Student: The target is the phosphocarrier protein HPr from Spirochaetaceae: MREKTITLTNPKGIHARPSAMILKTAENYQSSIQLIKEGEVADAGDIMAILSLGAMHGDEITIRADGPDEDAAIEHLLEVFARRFDDD

The starting nanobody is: EVQLVESGGGLVQPGGSLRLSCAASGFTFDYDLMSWVRQAPGKGLEWVSYIIEEFDIINYADSVKGRFTISRDNSKNTLYLQMNSLRAEDTASYYCARHGEYAPSGFVWGQGTLVTVSS

This is the structural model for those sequences.
Amino acid sequence: MREKTITLTNPKGIHARPSAMILKTAENYQSSIQLIKEGEVADAGDIMAILSLGAMHGDEITIRADGPDEDAAIEHLLEVFARRFDDD
Amino acid sequence: EVQLVESGGGLVQPGGSLRLSCAASGFTFDYDLMSWVRQAPGKGLEWVSYIIEEFDIINYADSVKGRFTISRDNSKNTLYLQMNSLRAEDTASYYCARHGEYAPSGFVWGQGTLVTVSS
């Protein structure tokens, strides 16, 4: 299992489009992937759970991956967050 | 302002079909998650289906898979729910919902349309 905590930097927070990008990124991996905010846990394959986190600009998000490709999954998701979901 | 207006509900016999419509205004469908949510009498809300067309994402609750189809017509800003093989347990108020452009804005909801499945 690997975890990484980041601060959310995209201005609009995690709304529908970022949630879809997280899900599509996570689909490439065998590992179980979760987003965690203030103790609330959302599976990365569940857009409704991701949206329910209510994650805003400036919030801390922990990305957890557990499985055979957990390192690759974490690195890919960190890149997606670092690019601010291709912020438009 | 964002507005969602559902229509197409009514009384139908088990095994029947209905098509619900949700007329939307005040936003562009291309980036939004659109969904159908239902509430059976005396029960909590249940997500039925959602669509994010930009990513080719469509999902259904297990209870409706194979019977219901979500679709949209961007030229009319209208979301649809085709409901086939209706059952008594599908009786509910059906709401169209849109998740906002900013977190944590939550969902914008319509007023709902009642579907009653009864002999």
């Amino acid at each position: 299992m690997r975890e990484k905590t980041i601060t959310l930097t995209n201005p609009k927070g995690i709304h529908a489009r970022p949630s879809a990008m997280i899900l599509k990124t996570a689909e490439n991996y065998q590992s179980s992937i979760q987003l965690i905010k203030e103790g609330e846990v959302a599976d990365a394959g569940d857009i409704m759970a991701i949206l329910s986190l209510g994650a805003m600009h400036g919030d801390e998000i922990t990305i957890r991956a557990d499985g055979p490709d957990e390192d690759a999954a974490i690195e890919h998701l960190l890149e997606v967050f670092a690019r601010r979901f291709d912020d438009d | 302002e964002v507005q969602l207006v559902e229509s197409g509900g009514g009384l139908v016999q088990p095994g029947g079909s209905l098509r619900l419509s949700c007329a939307a205004s005040g936003f562009t469908f291309d980036y939004d998650l659109m969904s159908w949510v239902r509430q059976a009498p005396g029960k909590g809300l249940e997500w039925v289906s959602y669509i994010i067309e930009e990513f080719d994402i469509i999902n259904y609750a297990d209870s409706v898979k194979g019977r219901f189809t979500i679709s949209r017509d961007n030229s009319k800003n209208t979301l649809y729910l085709q409901m086939n093989s209706l059952r008594a347990e599908d009786t509910a108020s059906y709401y169209c919902a849109r998740h906002g452009e900013y977190a944590p804005s939550g969902f914008v909801w319509g007023q709902g349309t009642l579907v009653t499945v009864s002999s």

Where does it sit?

Tutor: Numbering each chain sequentially, the site spans HPr's helical residues Ala16, Arg17, Ala20, Met21, Leu23, Lys24, Ile47, Met48 and Leu51, plus loop residues Lys12 to His15, Ala55 and Met56. All structures and outcomes here are computed predictions, unverified by measurement.

Student: Is the nanobody's Ile52Met/Phe55Asp variant predicted to outperform the starting design?

Tutor: No, it underperforms badly. In CDR2, Ile52 packs against HPr's Ala20 and Ile47, and Phe55 against its Arg17, Ala20, Met21 and Lys24. The variant has no reliable pose, perhaps because a small, charged aspartate cannot cover that largely nonpolar surface.

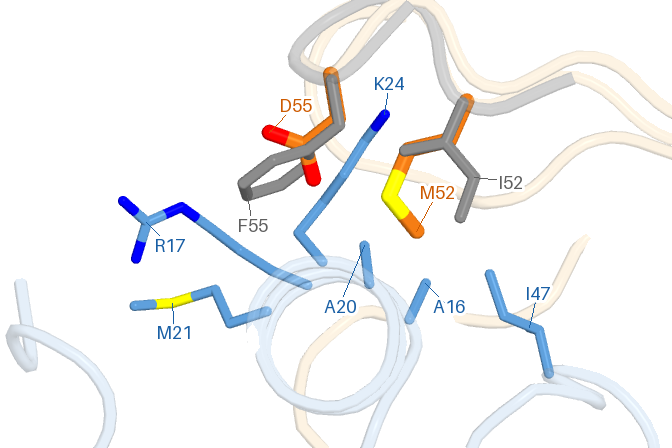
Phe55Asp and Ile52Met laid onto the earlier pose near HPr's Ala20, Met21 and Ile47, with old side chains gray, new ones orange and target residues blue. The close-ups each come from a single predicted structure, whose polar contacts are dashed; a bond that most other predictions lack is treated as absent in the text.

Student: Is predicted complex formation favoured by Ser35Arg/Ala103Ile?

Tutor: Strongly disfavoured, with no dependable pose. CDR1's Ser35 only grazes HPr's Met48, while CDR3's Ala103 makes a backbone-to-backbone hydrogen bond with HPr's Lys12 and nestles against its Gly13 and Ile14. Either larger side chain could crowd the interface.

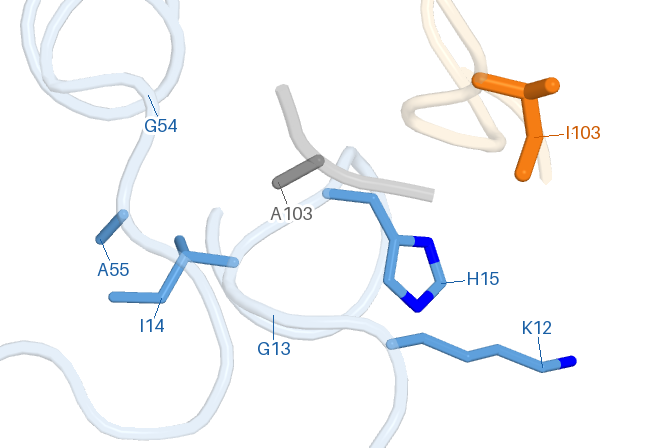
Ala103Ile laid onto the earlier pose beside HPr's Lys12, Gly13 and Ile14.

Student: What's the predicted binding outcome of Glu54Tyr/Tyr102Glu?

Tutor: A large reduction. CDR2's Glu54 forms a salt bridge with HPr's Arg17, and CDR3's Tyr102 lies against its Lys12. Glutamate might seem a good partner for that lysine, but no convincing pose emerges, and the two effects cannot be separated.

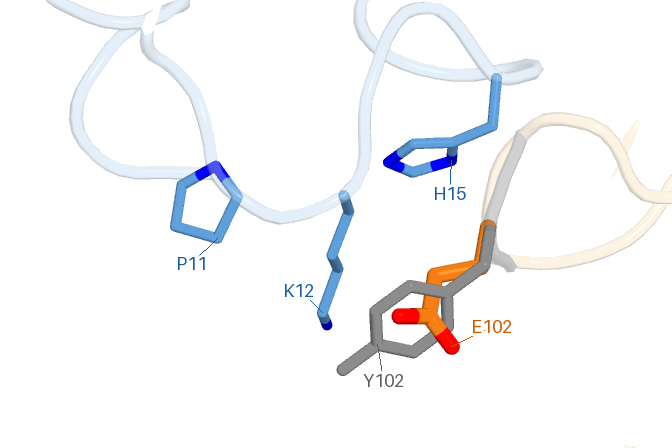
Tyr102Glu near HPr's Pro11, Lys12 and His15.

Student: Does Asp32Glu/Phe55Tyr outperform the best design so far in the model?

Tutor: No, it falls far short, without a settled pose. CDR1's Asp32 has no steady target contact. Tyrosine keeps Phe55's ring but adds a hydroxyl, which may fit poorly against the helix carrying HPr's Met21.

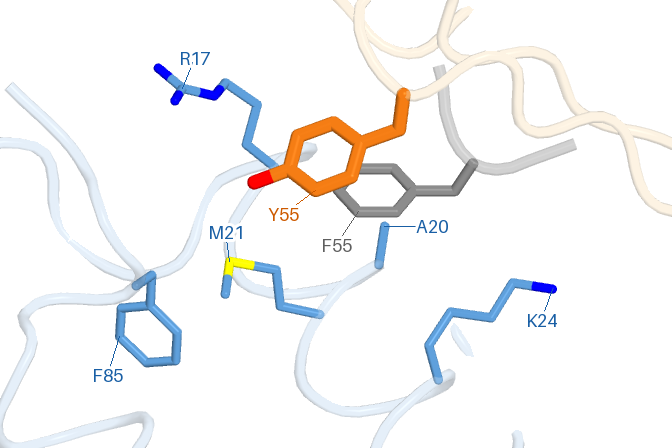
Phe55Tyr among HPr's Arg17, Ala20, Met21 and Lys24.

Student: Is complex formation expected to be favoured by Leu33Trp/Glu101Gln?

Tutor: Heavily disfavoured, and the placement becomes uncertain. CDR1's Leu33 touches HPr's Met48, where tryptophan may be too bulky. CDR3's Glu101 forms a salt bridge with HPr's Lys12 and a backbone hydrogen bond with its His15; glutamine lacks the charge for that bridge.

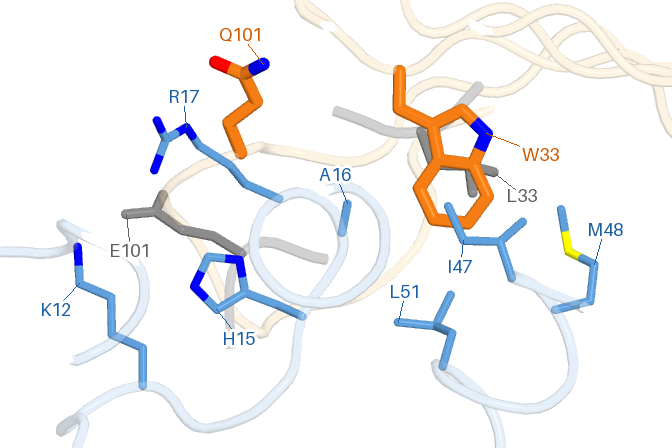
Leu33Trp and Glu101Gln with HPr's Lys12, His15 and Met48.

Student: What's the computed binding outcome of Ile52Leu/Ile57Pro/Tyr102Asp?

Tutor: A steep reduction, with no trustworthy pose. CDR2's Ile57 contacts HPr's Ala20, Lys24 and Ile47, alongside the binder's Ile52. Proline could distort CDR2, leucine branches differently from isoleucine, and aspartate removes the ring against HPr's Lys12. Any of these may contribute.

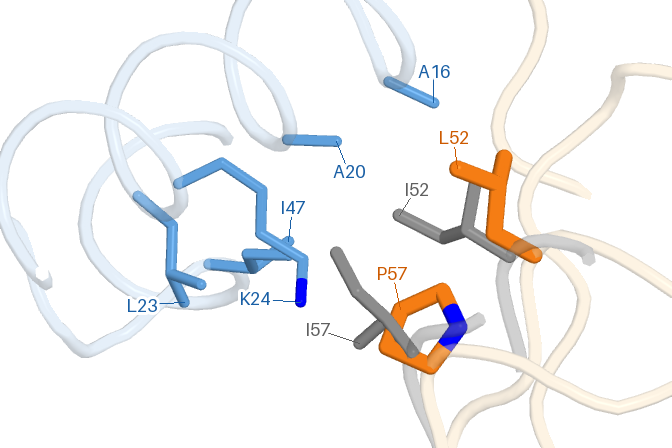
Ile57Pro and Ile52Leu laid onto the earlier pose near HPr's Ala20, Lys24 and Ile47.

Student: Is Ile57Trp/Tyr102Asp predicted to beat the best design so far?

Tutor: No, it does much worse and again lacks a clear pose. Tryptophan may overfill the space by HPr's Ala20 and Ile47. Every acidic replacement of the binder's Tyr102 has also fared badly, though always with other substitutions.

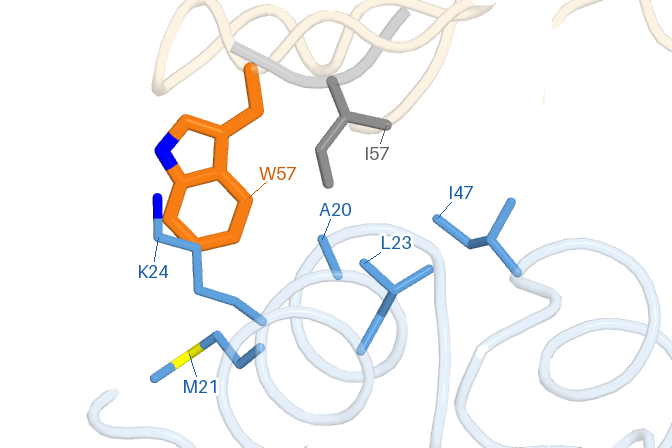
Ile57Trp beside HPr's Ala20, Lys24 and Ile47.

Student: Does the model favour complex formation with Asp32Leu/Ile57Val?

Tutor: It disfavours it. Binder position 32 makes no steady contact either way. Valine, one carbon shorter than isoleucine, keeps HPr's Lys24 but loses its Ala20 and Ile47, and the binder's Leu33 slips off HPr's Met48. Thinner hydrophobic packing plausibly explains the decline.

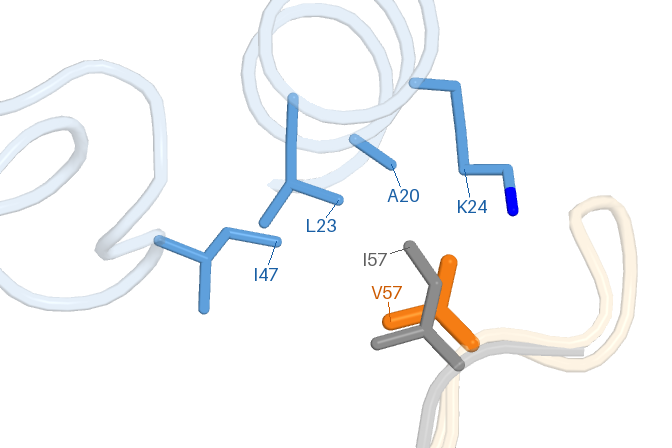
Ile57Val near HPr's Ala20, Lys24 and Ile47.

Student: What binding outcome is expected of Gly100Ser/Ala103Trp?

Tutor: A reduction. CDR3 position 100 just brushes HPr's His15 before and after, but Trp103 loses all of alanine's contacts. The binder's Glu101 also loses its hydrogen bond to HPr's His15, and Tyr102 and Pro104 leave HPr's Lys12 and Gly54 respectively. This suggests that a small residue at 103 lets the loops meet closely.

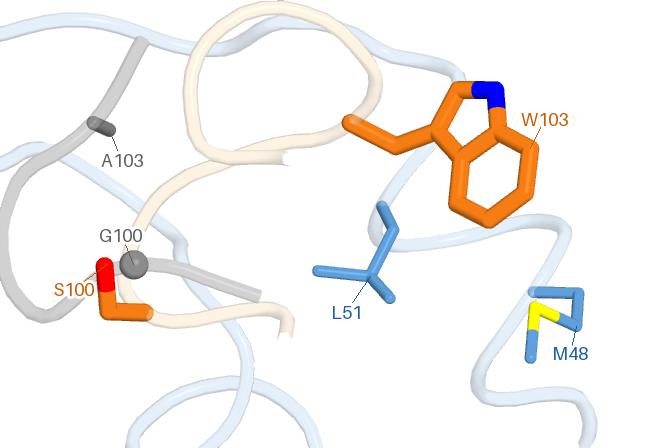
Ala103Trp and Gly100Ser, with the old binder laid onto the new pose, near HPr's Met48 and Leu51.

Student: Does Ile52Thr/Phe55Leu/Phe107Pro come out ahead in predicted binding?

Tutor: No, far behind, with no credible pose. Threonine brings polarity beside HPr's Ala20 and Ile47, leucine offers its helix less surface than phenylalanine, and proline removes the CDR3 ring resting on its Met48. Each could erode nonpolar packing.

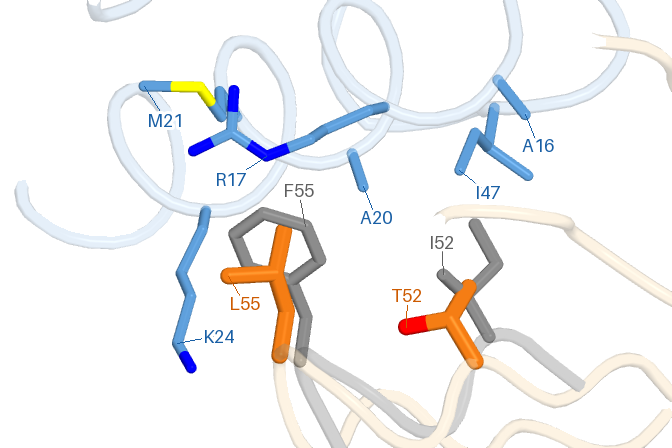
Phe55Leu and Ile52Thr near HPr's Ala20, Met21 and Ile47.

Student: Is modelled complex formation favoured by His99Phe/Pro104Tyr?

Tutor: Favoured, making this the best design so far. In CDR3, Phe99 keeps histidine's contacts with HPr's His15 and Leu51, and its less polar ring may suit the leucine better. Tyr104 keeps proline's contact with HPr's Met56 but not Gly54. Aromatic rings often pack well on methionine, although neither substitution can be credited alone.

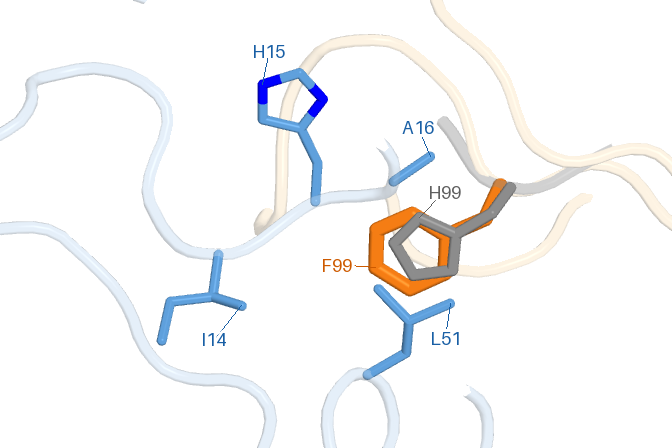
His99Phe beside HPr's His15 and Leu51.

Student: What's the predicted binding outcome of Tyr50Phe/Glu54Trp?

Tutor: A large reduction, leaving the pose unresolved. CDR2's Tyr50 lies on HPr's Ile47 and Met48, and phenylalanine removes only its hydroxyl. Tryptophan replaces the acid paired with HPr's Arg17. Both aromatics at binder position 54 accompany large losses, so bulk there may be unwelcome.

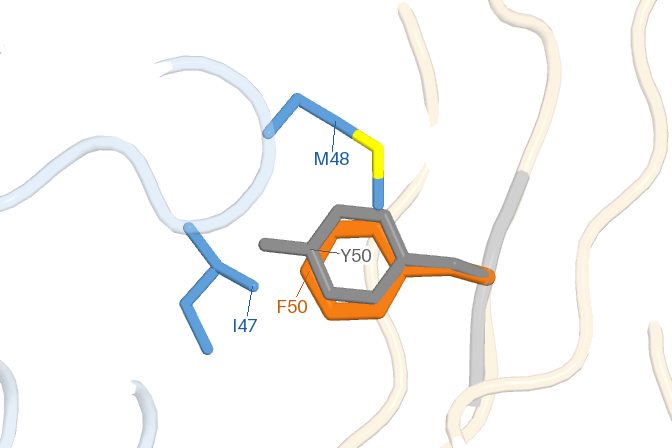
Tyr50Phe laid onto the earlier pose by HPr's Ile47 and Met48.

Student: Is Tyr31Ser/Glu53Gln expected to outperform the best design so far?

Tutor: Yes, it outperforms and takes over that role. CDR1's Tyr31 only skims HPr's His15 and Ala16, whereas Ser31 packs against its Arg17. CDR2 position 53 has no steady contact either way. The smaller serine may allow a closer approach, but removing the charge at 53 could also matter.

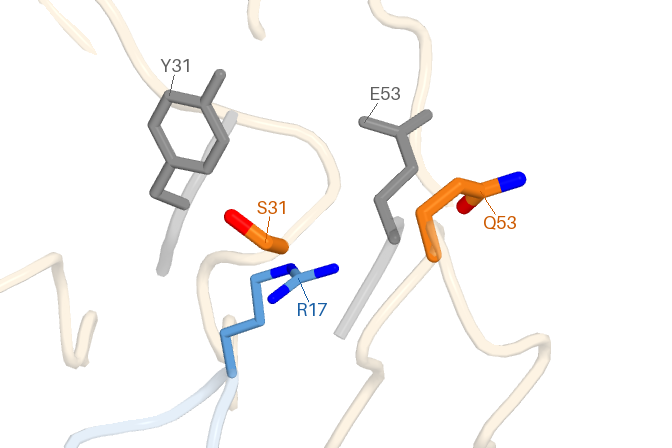
Tyr31Ser and Glu53Gln with HPr's Arg17.

Student: Is predicted complex formation favoured by Tyr50Leu/Phe107Leu?

Tutor: Strongly disfavoured. Leu50 still reaches HPr's Ile47 and Met48, but Leu107 loses Met48. The binder's Leu33 moves from HPr's Met48 to Ala16, and Ile57 gains HPr's Leu23, while Ser31 and Ile52 lose HPr's Arg17 and Ala20 respectively. The two rings probably help seat the binder around that methionine.

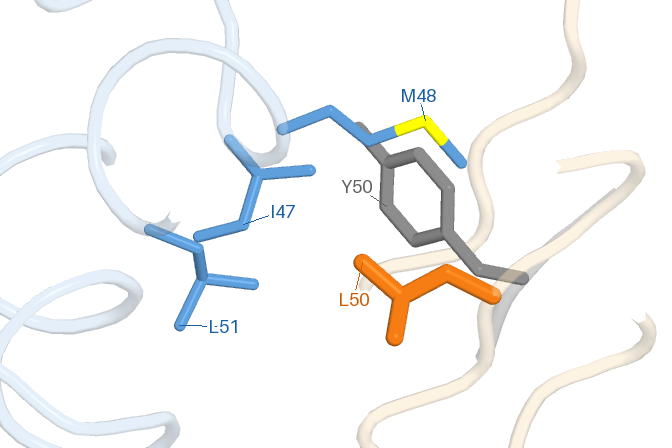
Tyr50Leu near HPr's Ile47, Met48 and Leu51.

Student: What's the modelled binding outcome of Thr28Ile/Phe29Ser/Glu54Asp?

Tutor: A sharp reduction. CDR1 positions 28 and 29 make no steady contact before or after, and the shorter Asp54 loses the salt bridge to HPr's Arg17. The binder's Phe55 gains a backbone hydrogen bond with HPr's Lys24, but Leu33 and framework Trp47 lose HPr's Met48, and Phe99 loses its His15. Which substitution shifts the packing is unclear.

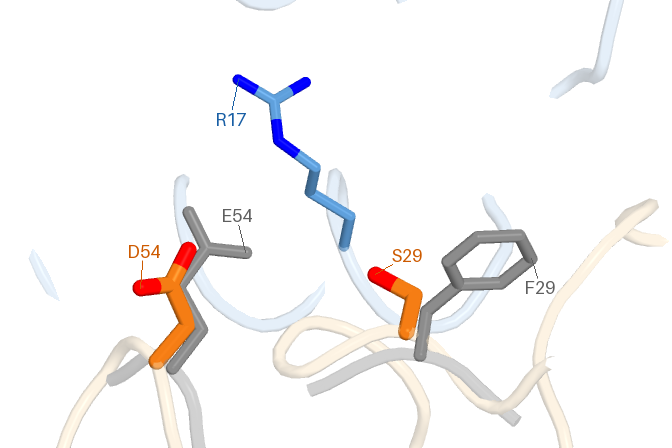
Glu54Asp and Phe29Ser with HPr's Arg17.

Student: Does Ile57Thr/Phe99Pro outperform the best design so far in the predictions?

Tutor: No, it underperforms by a wide margin. Thr57 trades packing on HPr's Ala20 and Lys24 for a hydrogen bond to that lysine. Pro99 keeps HPr's Leu51 but exchanges His15 for Ala16. The binder's Leu33 and Ala103 gain HPr's Ile47 and Gly54 respectively, yet Ser31 leaves HPr's Arg17 and Gly100 loses a backbone hydrogen bond to its His15. Proline may be reshaping CDR3.

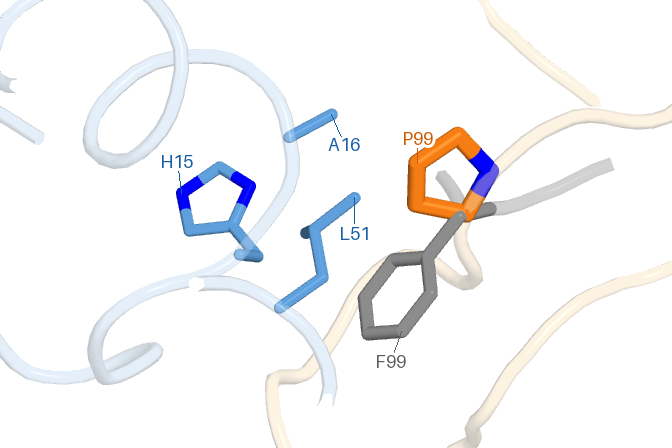
Phe99Pro near HPr's His15, Ala16 and Leu51.

Student: Is complex formation predicted to be favoured by Phe29Ser/Asp30Gly/Glu54Asp?

Tutor: Favoured, and all three substitutions are kept. CDR1 positions 29 and 30 have no steady target contact, and Asp54 again gives up the bridge to HPr's Arg17, so the contacts don't explain the gain. The far worse Thr28Ile/Phe29Ser/Glu54Asp variant differs only at 28 and 30, hinting that CDR1's shape matters and the bridge is dispensable here.

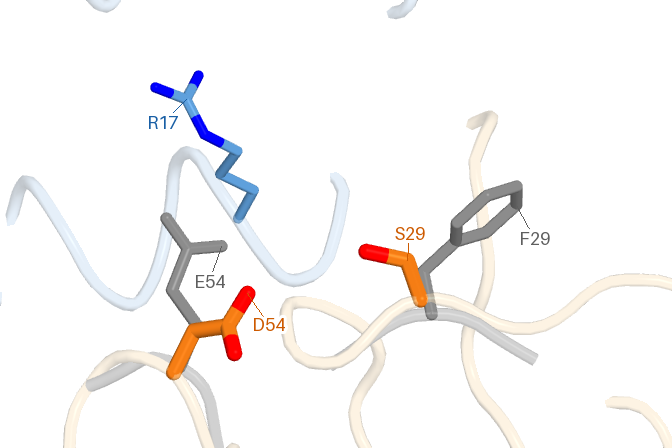
Glu54Asp and Phe29Ser shown with HPr's Arg17.

Student: Which design is best overall?

Tutor: The one carrying Phe29Ser/Asp30Gly/Tyr31Ser/Glu53Gln/Glu54Asp/His99Phe/Pro104Tyr. It has a confidently modelled interface and is predicted to bind far better than the start: EVQLVESGGGLVQPGGSLRLSCAASGFTSGSDLMSWVRQAPGKGLEWVSYIIQDFDIINYADSVKGRFTISRDNSKNTLYLQMNSLRAEDTASYYCARFGEYAYSGFVWGQGTLVTVSS

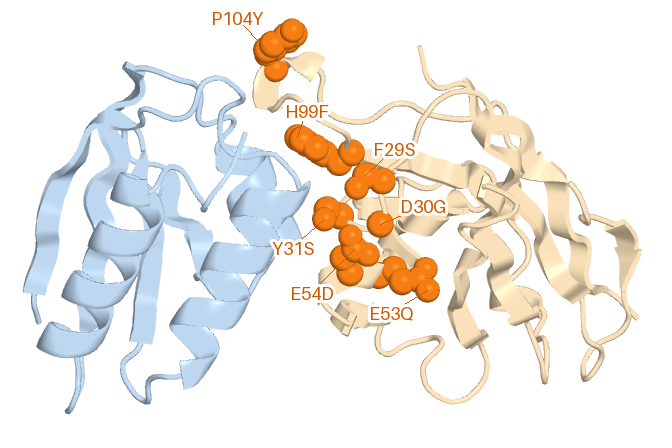
The final complex, with HPr pale blue, the nanobody pale orange and side chains that differ from the start as orange spheres.

Student: What does this target want from a binder?

Tutor: The predictions favour well-fitted hydrophobic cover of HPr's helices. The binder's Leu33, Trp47, Tyr50 and Phe107 surround the target's Met48, while Ile52, Phe55 and Ile57 together cover the target's Ala20, Met21, Lys24 and Ile47. In CDR3, they favour rings at 99 and 104 against HPr's His15, Leu51 and Met56. Acidic Glu101, aromatic Tyr102 and small Ala103 hold HPr's Lys12 loop, aided by backbone hydrogen bonds. Small residues at binder positions 30 and 31 also feature in the improvements.

They argue against bulk at binder positions 54 and 103, acids at 102, proline at 57, 99 or 107, and even conservative swaps in CDR2's hydrophobic cluster. Since substitutions always come in groups, each single-position preference remains an inference.